# A Nanobody on the Helix-and-Strand Face of an OmpA Family Protein

## The surface and the starting interface

The surface covered by this binder joins two helices to a strand and its neighboring loops, mixing greasy patches with many positive charges. It belongs to an OmpA family protein from Paracidovorax, and the sequence shown may be one domain of it.

Target sequence: MPEDGTIAEFTGTDATLPPEALALLDVVAADKSSATQRWEIKGYSDRKAVKNAREVALARALAVRKELVARGIPTQNLRVMYSTAQEREAVTVLPR

The target's helices offered Arg54, Leu58, Leu62 and Arg65. Its strands added Lys42 and the run from Arg79 to Ser83, while its loops supplied Arg47, Lys48, Thr84, Ala85 and Gln86.

The binder was a nanobody, a single antibody domain that reaches its target mainly through three loops, CDR1, CDR2 and CDR3. Residues are numbered sequentially along each chain, not by an antibody scheme.

Starting binder sequence: QVQLVETGGGLVQPGGSLKLSCAASGSISSLLNVGWYRQAPGKQRELVATMESGGAIDSEDSVKGRFTISRDNAKNTVYLQMNSLKPEDTAVYYCNADQFLEGFLEYWGQGTQVTVSS

Here is the predicted structure of the unmutated complex.
Amino acid sequence: MPEDGTIAEFTGTDATLPPEALALLDVVAADKSSATQRWEIKGYSDRKAVKNAREVALARALAVRKELVARGIPTQNLRVMYSTAQEREAVTVLPR
Amino acid sequence: QVQLVETGGGLVQPGGSLKLSCAASGSISSLLNVGWYRQAPGKQRELVATMESGGAIDSEDSVKGRFTISRDNAKNTVYLQMNSLKPEDTAVYYCNADQFLEGFLEYWGQGTQVTVSS
């Protein structure tokens, strides 16, 4: 797992999670403490470069949330956030 | 459901100041982002300033150093302090907020007119 929690980086308005991102999410879900562990999912898209950056950033966060829920993490342990204030096209997962 | 009401707009001379307020009908501490947008006649609505739930602030380059966004969670109010106003700041200013509960929810105020004119 990257230290900054990066699950994927994207180009343009893409929000599709590649296989390497899914493998990282398998690691997140396999943590023995994950049943009580809380996670912050944050989507990024630069509003200066992307017309609908908020929608794109949110779509990236929701794609990760969907995969973590499918892997057994309860929704009450997942906090969805987004930012359009940075020159960044990514999605991160960090422990809270 | 959160309702947003803007106040504080008006007519001001160039170089003047105004403080806009956005009162929310519910707690703003649960909101992901709060912010101010503006729309001048014939133009697209643009972001003026936003504050993320973690406190991070972003502002449109043309207002940096002149406009300051802030919030008072106890009063459920978001503010925009506008200094050194210019005629190009003339617009309707809208308060905006969002949250994620069981889905994404976005709220807009009705807007308040700011006119900067001699």
């Amino acid at each position: 797992m990257p230290e900054d929690g990066t699950i994927a980086e994207f180009t343009g308005t893409d929000a599709t999670l590649p296989p390497e991102a899914l493998a990282l999410l398998d690691v997140v879900a396999a943590d023995k403490s994950s049943a009580t562990q809380r996670w912050e999912i944050k989507g990024y898209s630069d509003r200066k470069a992307v017309k609908n950056a908020r929608e794109v950033a949110l779509a990236r966060a929701l794609a990760v949330r969907k995969e973590l829920v499918a892997r057994g993490i309860p929704t009450q342990n997942l906090r969805v956030m987004y930012s359009t204030a940075q020159e960044r096209e990514a999605v991160t997962v960090l422990p809270r | 459901q959160v309702q947003l009401v803007e106040t504080g707009g008006g007519l001001v001379q160039p170089g003047g100041s105004l403080k806009l307020s956005c009162a929310a009908s519910g707690s703003i501490s649960s909101l992901l982002n709060v912010g101010w947008y503006r729309q001048a006649p014939g133009k697209q609505r643009e972001l003026v300033a936003t504050m993320e739930s973690g406190g991070a602030i972003d502002s449109e380059d043309s207002v940096k150093g002149r406009f300051t966004i802030s919030r008072d969670n106890a009063k459920n109010t978001v503010y925009l302090q506008m200094n050194s106003l210019k005629p190009e700041d003339t617009a309707v200013y809208y308060c905006n907020a969002d949250q994620f509960l069981e889905g994404f929810l976005e709220y807009w105020g009705q807007g308040t007119q700011v006119t900067v004119s001699s």

In the starting model, the binder's Phe100 and Phe104 (CDR3) lay against the helices, its Asp98 and Glu106 (CDR3) paired with target Arg54, and its Glu52 (CDR2) paired with target Lys42. Structures and effects on binding alike were computed, from a structure prediction model's scoring of the interface, and none was measured.

## The CDR3 loop against the helices

The first design combined Phe100→Tyr/Glu102→Gly. Phe100 packed on target Leu62, Arg65 and Val80; Glu102 had no steady contact. Together the replacements were predicted to hurt binding to the target, so the incumbent stayed. The model could not settle on a pose for this variant. One plausible reason is that tyrosine's hydroxyl brought polarity to a largely greasy contact, though the glycine may have contributed.

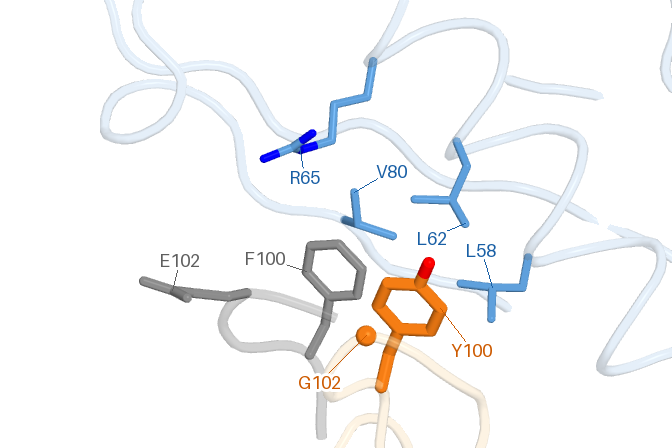
Binder replacements Phe100→Tyr/Glu102→Gly near target Leu58, Leu62, Arg65 and Val80, with the old side chains gray, the new ones orange and the target's residues blue. Each close-up shows one of several predicted models, with close polar atoms joined by dashes; a bond that most other predictions lack is treated as absent in the text.

Next, a change was made at two other CDR3 positions: Asn96→Asp/Phe104→Ile. Asn96 made only glancing contact with target Arg54, while Phe104 packed on target Leu58. The predicted outcome for binding was a decline, and the incumbent was kept. Again the placement was too uncertain to read contacts from. Charge does not explain the result, since an acid near Arg54 should have been welcome.

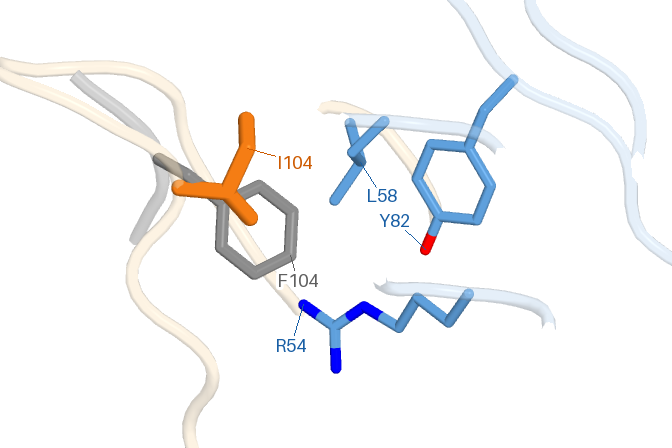
Binder replacement Phe104→Ile near target Arg54, Leu58 and Tyr82.

## Around Tyr82, Lys42 and Arg54

The next design carried Asn33→Leu/Asp98→Tyr. Asn33, in CDR1, hydrogen-bonded to target Tyr82 and packed on it. Asp98 did the same while also forming a salt bridge with target Arg54. One would have expected this variant, compared with the incumbent, to bind the target more weakly, and it was set aside. Its pose was not reliable. Tyrosine cannot replace aspartate's negative charge opposite Arg54, which probably mattered.

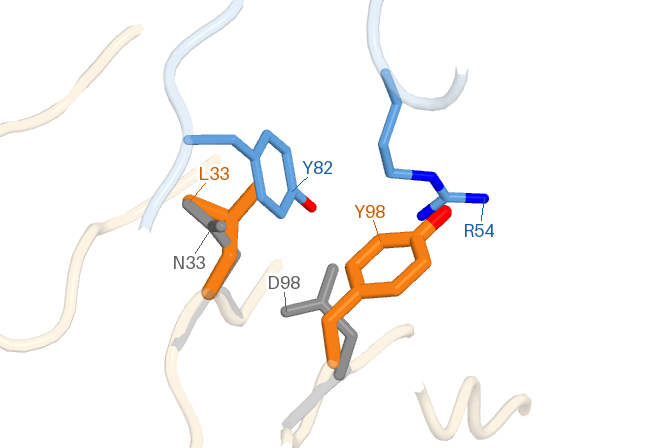
Binder replacements Asn33→Leu/Asp98→Tyr, laid onto the earlier design's pose, near target Arg54 and Tyr82.

Glu52→Gly/Glu106→Asp altered two acids. Glu52 formed a salt bridge with target Lys42 and both hydrogen-bonded to and packed on target Ser83; Glu106 formed a salt bridge with target Arg54. Of the incumbent and this variant, the better predicted binder was the incumbent, which remained in place. No trustworthy pose emerged. Glycine, having no side chain, probably left the site at 52 empty, whereas aspartate at 106 at least kept the charge.

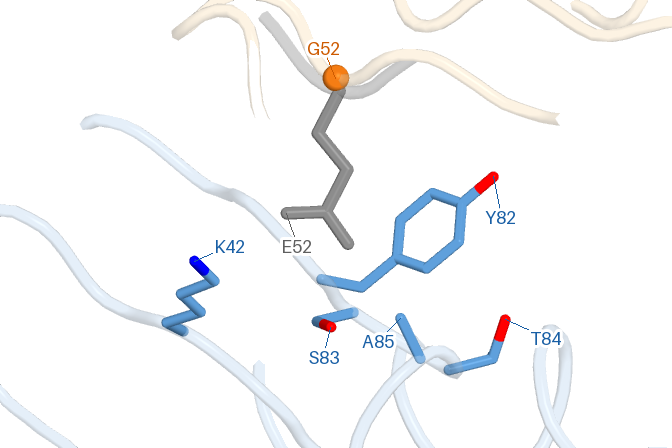
Binder replacement Glu52→Gly, laid onto the earlier design's pose, near target Lys42, Tyr82, Ser83, Thr84 and Ala85.

Position 33 was revisited in Asn33→Ile/Asn96→Ser. Asn33 still held target Tyr82 by a hydrogen bond and packing, and Asn96 still brushed target Arg54. The predicted outcome for engagement of the target was a loss, so the incumbent was retained. The variant's contacts could not be resolved with confidence. A purely greasy side chain may have suited the place beside Tyr82 poorly.

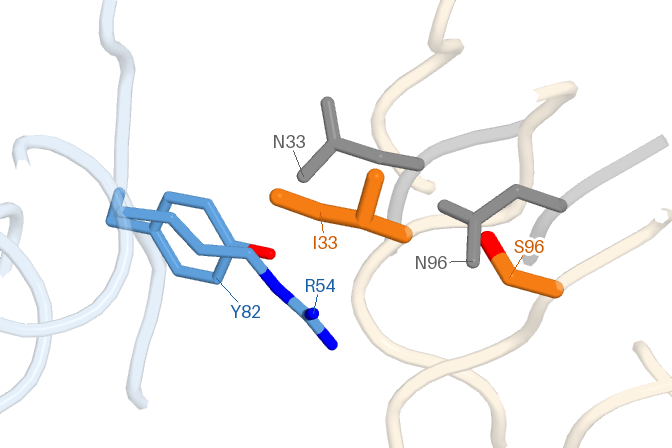
Binder replacements Asn33→Ile/Asn96→Ser near target Arg54 and Tyr82.

Consider now Phe104→Leu/Glu106→Ser. Phe104 packed on target Leu58, and Glu106 held its salt bridge with target Arg54. The pair was predicted to leave binding essentially unchanged, and the incumbent was not replaced. Leu104 still packed on Leu58, and Ser106 hydrogen-bonded to Arg54. Elsewhere, Asp98 lost its packing on Tyr82 and Phe100 its packing on Val80. The likely reason for the near-tie is that each new side chain kept a contact with its old partner.

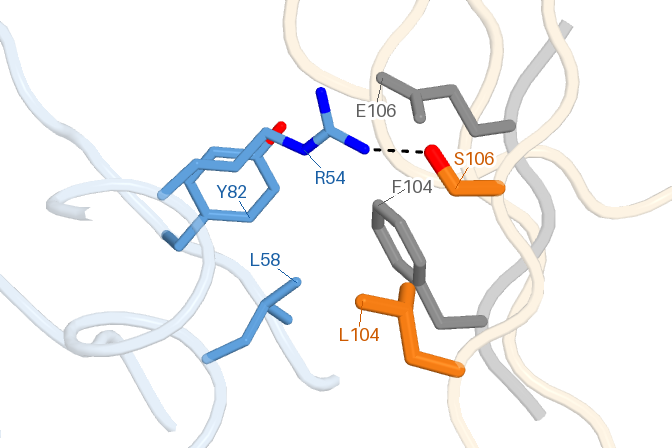
Binder replacements Phe104→Leu/Glu106→Ser near target Arg54, Leu58 and Tyr82.

## The CDR2 tip over the strands

A change was made to the tip of CDR2: Ser53→Gln/Ala56→Glu. Ser53 only grazed target Arg79 and Met81, and Ala56 had no steady contact. The predicted outcome for binding was a clear improvement, and this design became the incumbent. Gln53 touched the same two residues just as lightly, while Glu56 came within fleeting reach of Ala85 and Gln86. An added negative charge may have suited this strongly basic surface.

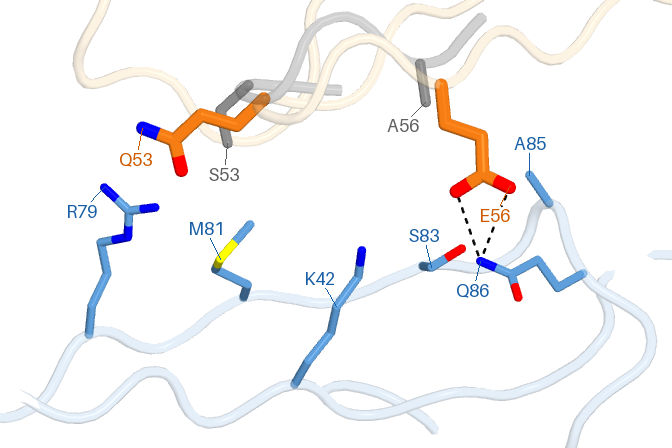
Binder replacements Ser53→Gln/Ala56→Glu near target Lys42, Arg79, Met81, Ser83, Ala85 and Gln86.

## CDR1 and its neighbors

Ser29→Thr/Leu31→Phe followed, at two CDR1 positions without steady target contacts. One would have expected this variant to bind the target more tightly than the incumbent, by a clear margin, and it was carried forward. Yet neither new side chain gained a steady contact, and Asn33 lost its hydrogen bond to Tyr82. The contacts therefore do not explain the gain.

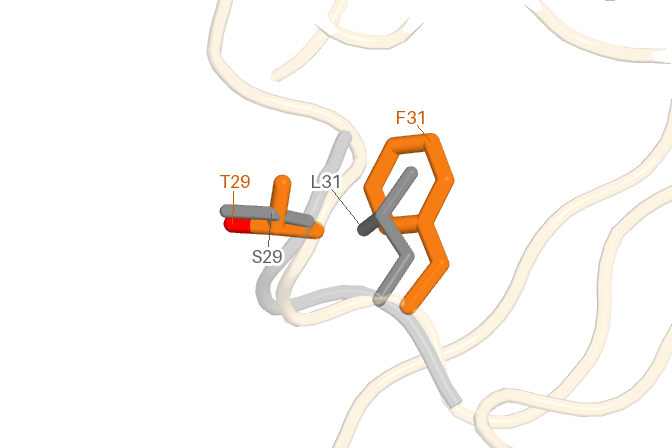
Binder replacements Ser29→Thr/Leu31→Phe, with no target residue close enough to be drawn.

Val34→Ile/Phe100→Leu paired a CDR1 position lacking steady target contact with the CDR3 phenylalanine that packed on Leu62, Arg65 and Val80. Of the incumbent and the variant, neither was the better predicted binder; they came out about level, and the incumbent stayed. Leu100 packed only on Val80, and Ile34 gained nothing steady. Binder Leu32 also lost its packing on Met81, while binder Lys64 no longer sat close to the like-charged Lys48 of the target. Leucine is smaller than phenylalanine but still greasy, which may be why the change was tolerated.

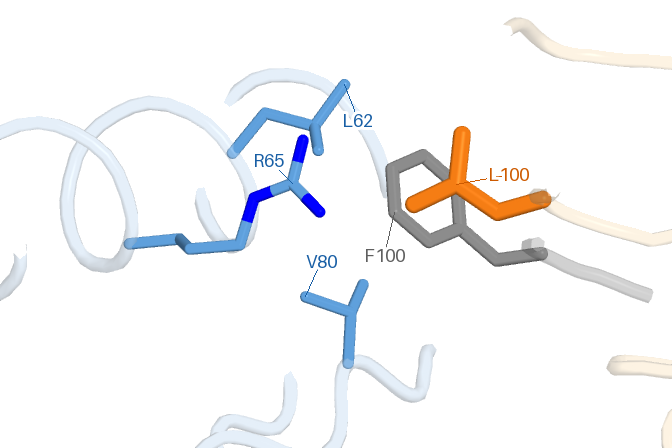
Binder replacement Phe100→Leu near target Leu62, Arg65 and Val80.

## The CDR2 tip and the loop at Gln86

The next design carried Gly54→Ser/Glu56→Asn. Gly54 skimmed target Met81; Glu56 now hydrogen-bonded to target Gln86 and packed on it. The predicted outcome for engagement of the target was no real change, and the incumbent was kept. Ser54 lightly touched Lys42, and Asn56 had only passing contacts with Ser83, Ala85 and Gln86. Phe100 also lost its packing on Arg65. Asparagine is polar like glutamate, which may have softened the loss of charge.

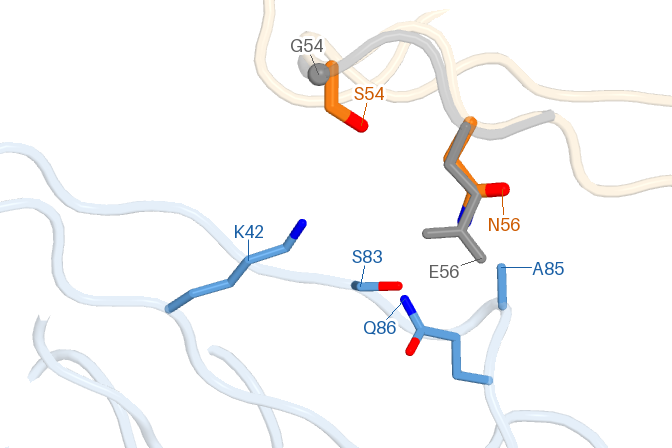
Binder replacements Gly54→Ser/Glu56→Asn near target Lys42, Ser83, Ala85 and Gln86.

## CDR1 where the helix meets the strand

Turn next to Leu32→Met/Gly103→Arg. Leu32, in CDR1, packed on target Met81 and Tyr82; Gly103, in CDR3, had no steady contact. The pair was predicted to help binding clearly, and it became the new incumbent. Met32 packed on Leu58 and Val80 as well as Met81 and Tyr82, and Gln53 now packed on Arg79. Arg103 still made no steady contact. Methionine's long, greasy side chain may have favored the wider contact, though the arginine's share was not isolated.

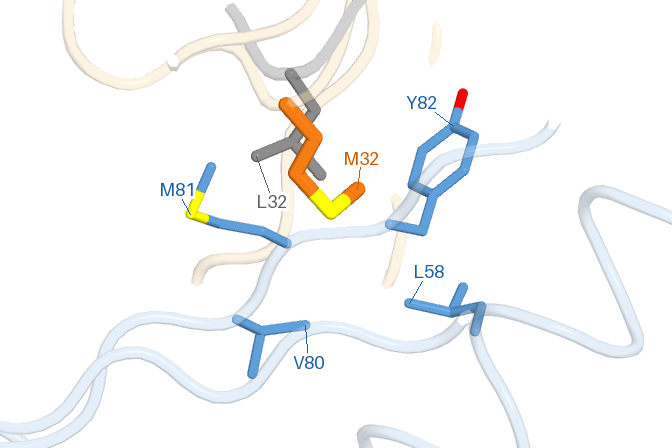
Binder replacement Leu32→Met near target Leu58, Val80, Met81 and Tyr82.

## CDR2 from Lys42 to Arg47

A change was made that joined CDR2 and CDR3: Glu52→Tyr/Phe100→Glu. Glu52 held target Lys42 and Ser83, and Phe100 packed on Leu62, Arg65 and Val80. The predicted outcome for binding was a severe decline, and the incumbent stood. The model gave no dependable placement. A charged side chain was probably a poor substitute for phenylalanine between Leu62 and Val80, but tyrosine's effect cannot be separated out.

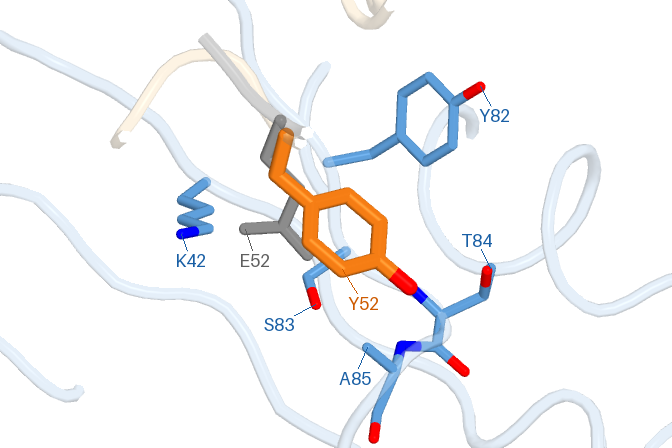
Binder replacement Glu52→Tyr, laid onto the earlier design's pose, near target Lys42, Tyr82, Ser83, Thr84 and Ala85.

Asp58→Glu/Leu101→Arg was tested next. Asp58 formed a salt bridge with target Arg47 and packed on Arg47 and Ala85; Leu101 barely reached target Arg65. One would have expected the variant to bind the target more weakly than the incumbent, which was retained. Glu58 reproduced all of Asp58's contacts, while Arg101 had no steady contact. Glu52 lost its salt bridge with Lys42, and its side chain hydrogen-bonded to the backbone of Thr84 instead. Placing another positive charge near Arg65 may have been unfavorable.

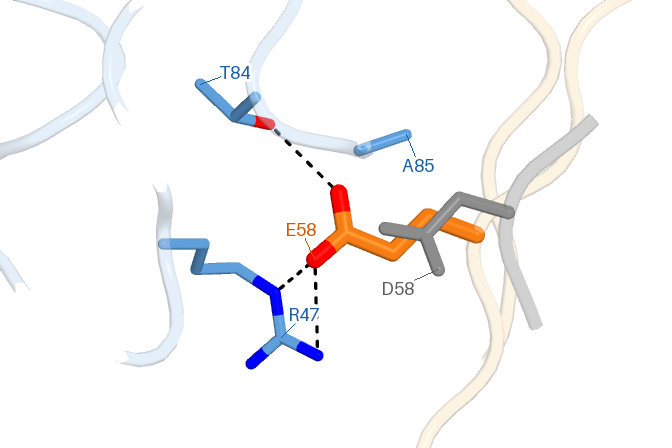
Binder replacement Asp58→Glu near target Arg47, Thr84 and Ala85.

Glu52→Phe/Glu106→Gln removed two acids. Glu52 held Lys42 by a salt bridge and Ser83 by a hydrogen bond and packing; Glu106 paired with Arg54. Of the incumbent and the variant, the better predicted binder was the variant, by a clear margin, and it became the incumbent. Phe52 packed on Tyr82 and Ser83, Gln106 only brushed Arg54, and Glu56 gained a hydrogen bond to Ser83. Gln53 gave up its packing on Arg79. Aromatic contact with Tyr82 may have outweighed the lost salt bridges.

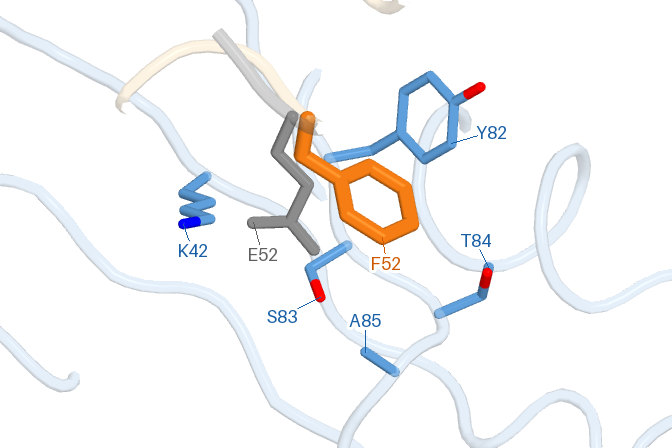
Binder replacement Glu52→Phe near target Lys42, Tyr82, Ser83, Thr84 and Ala85.

## Position 52 and its partners

The next design restored the acid and altered a neighbor: Phe52→Glu/Phe100→Tyr. Phe52 packed on Tyr82 and Ser83, and Phe100 on Leu62, Arg65 and Val80. The predicted outcome for engagement of the target was a loss, leaving the incumbent in place. Glu52 recovered its salt bridge with Lys42 and its contacts with Ser83, but its packing on Tyr82 was gone, as was Glu56's hydrogen bond to Ser83. Tyr100 no longer packed on Val80. The lost greasy and aromatic contacts probably cost more than the salt bridge returned.

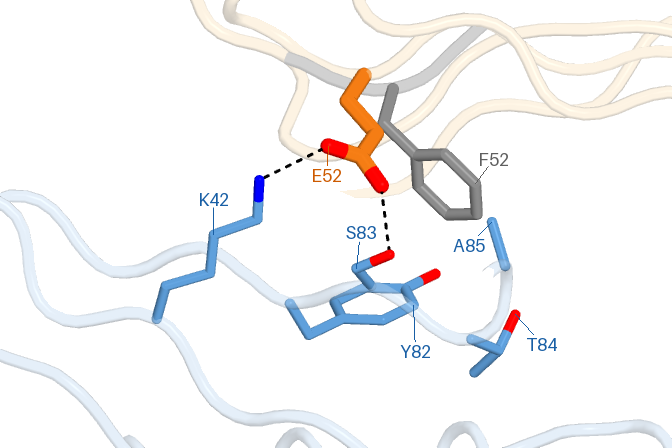
Binder replacements in this design included Phe52→Glu, shown near target Lys42, Tyr82, Ser83, Thr84 and Ala85.

Phe52→Glu/Gly54→Ser put the same acid beside a different change. Phe52 still packed on Tyr82 and Ser83, and Gly54 grazed Met81. This variant was also predicted to hurt binding, and it was not adopted. Glu52 formed a salt bridge with Lys42 and a hydrogen bond to Ser83, Ser54 had no steady contact, and Glu56 again lost its hydrogen bond to Ser83. Glutamate cannot supply phenylalanine's aromatic surface, a likely part of the cost.

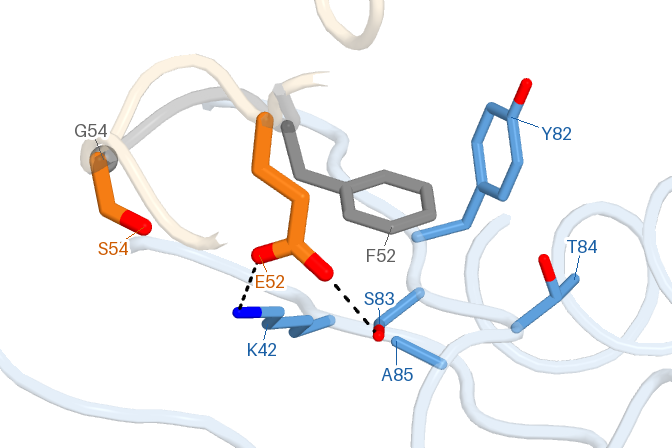
Binder replacements Phe52→Glu/Gly54→Ser near target Lys42, Tyr82, Ser83, Thr84 and Ala85.

A further change was made to the binder: Phe52→Glu/Phe104→Glu. Phe52 packed on Tyr82 and Ser83, and Phe104 on Arg54 and Leu58. The predicted outcome for binding was a very large decline, and the incumbent remained. No pose could be trusted. Glutamate at 104 probably suited greasy Leu58 badly, even with Arg54 nearby.

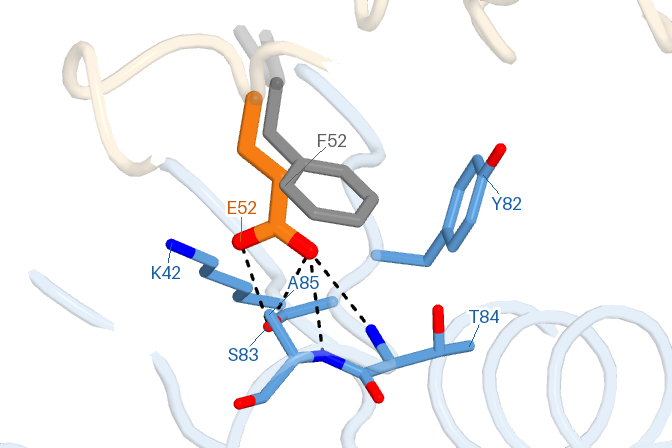
Binder replacement Phe52→Glu, from the design that also changed Phe104, near target Lys42, Tyr82, Ser83, Thr84 and Ala85.

Finally came Phe52→Glu/Glu102→Gly. Phe52 had its usual packing on Tyr82 and Ser83; Glu102 had no steady contact. One would have expected the variant to bind the target more weakly than the incumbent, which was kept. Glu52 hydrogen-bonded to Ser83 and packed on it, but did not recover the salt bridge with Lys42. Gly102 touched nothing steadily, Gln53 lost its packing on Met81, and Glu56 lost its hydrogen bond to Ser83. The loss of aromatic packing on Tyr82 again offers a plausible reason.

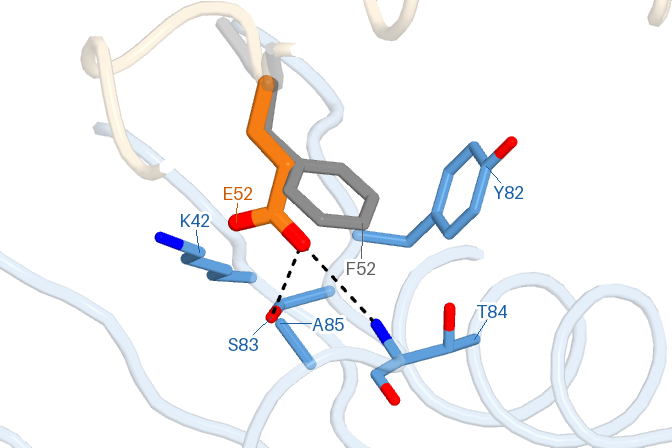
Binder replacement Phe52→Glu, from the design that also changed Glu102, near target Lys42, Tyr82, Ser83, Thr84 and Ala85.

The overall best was therefore the design that introduced Phe52 and Gln106, predicted to bind far better than the starting binder.

Final binder sequence: QVQLVETGGGLVQPGGSLKLSCAASGSITSFMNVGWYRQAPGKQRELVATMFQGGEIDSEDSVKGRFTISRDNAKNTVYLQMNSLKPEDTAVYYCNADQFLERFLQYWGQGTQVTVSS

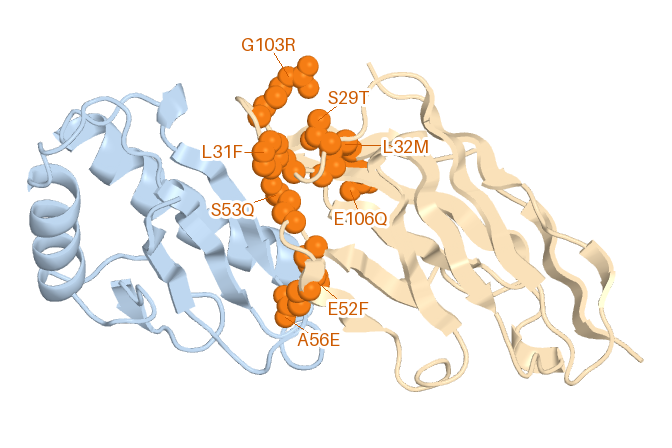
The whole final complex, with the target pale blue, the binder pale orange and the side chains that differ from the start as orange spheres.

## What this target wants from a binder

The predictions favor a greasy CDR3 contact with the helices. Position 100 should be nonpolar: phenylalanine served best, leucine came out level, and both tyrosine designs and the glutamate design fell behind, always with a second replacement present. Position 104 followed a similar pattern, with phenylalanine or leucine acceptable, isoleucine weaker in its pair and glutamate in a design that fared far worse.

At position 52, phenylalanine against target Tyr82 and Ser83 was favored. Every return to glutamate was predicted to be weaker, though each came with another change. Glutamate at 56 suits the basic surroundings: in the final model it paired with Lys42 and hydrogen-bonded to Ser83 and Gln86, although asparagine had come out level in an earlier background. In CDR1, methionine at 32 offers broad greasy contact, and asparagine at 33 is the safer choice beside Tyr82, since leucine and isoleucine both appeared in weaker designs.

Acids remain valuable where they meet the target's positive charges. Asp98 with Arg54 and Asp58 with Arg47 are worth keeping, though neither was tested alone. The acid at 106 seems less essential, as serine and glutamine were both tolerated in their pairs. What the predictions advise against is a charge buried among the greasy helix contacts, glycine at position 52 and, more tentatively, extra positive charge near Arg65.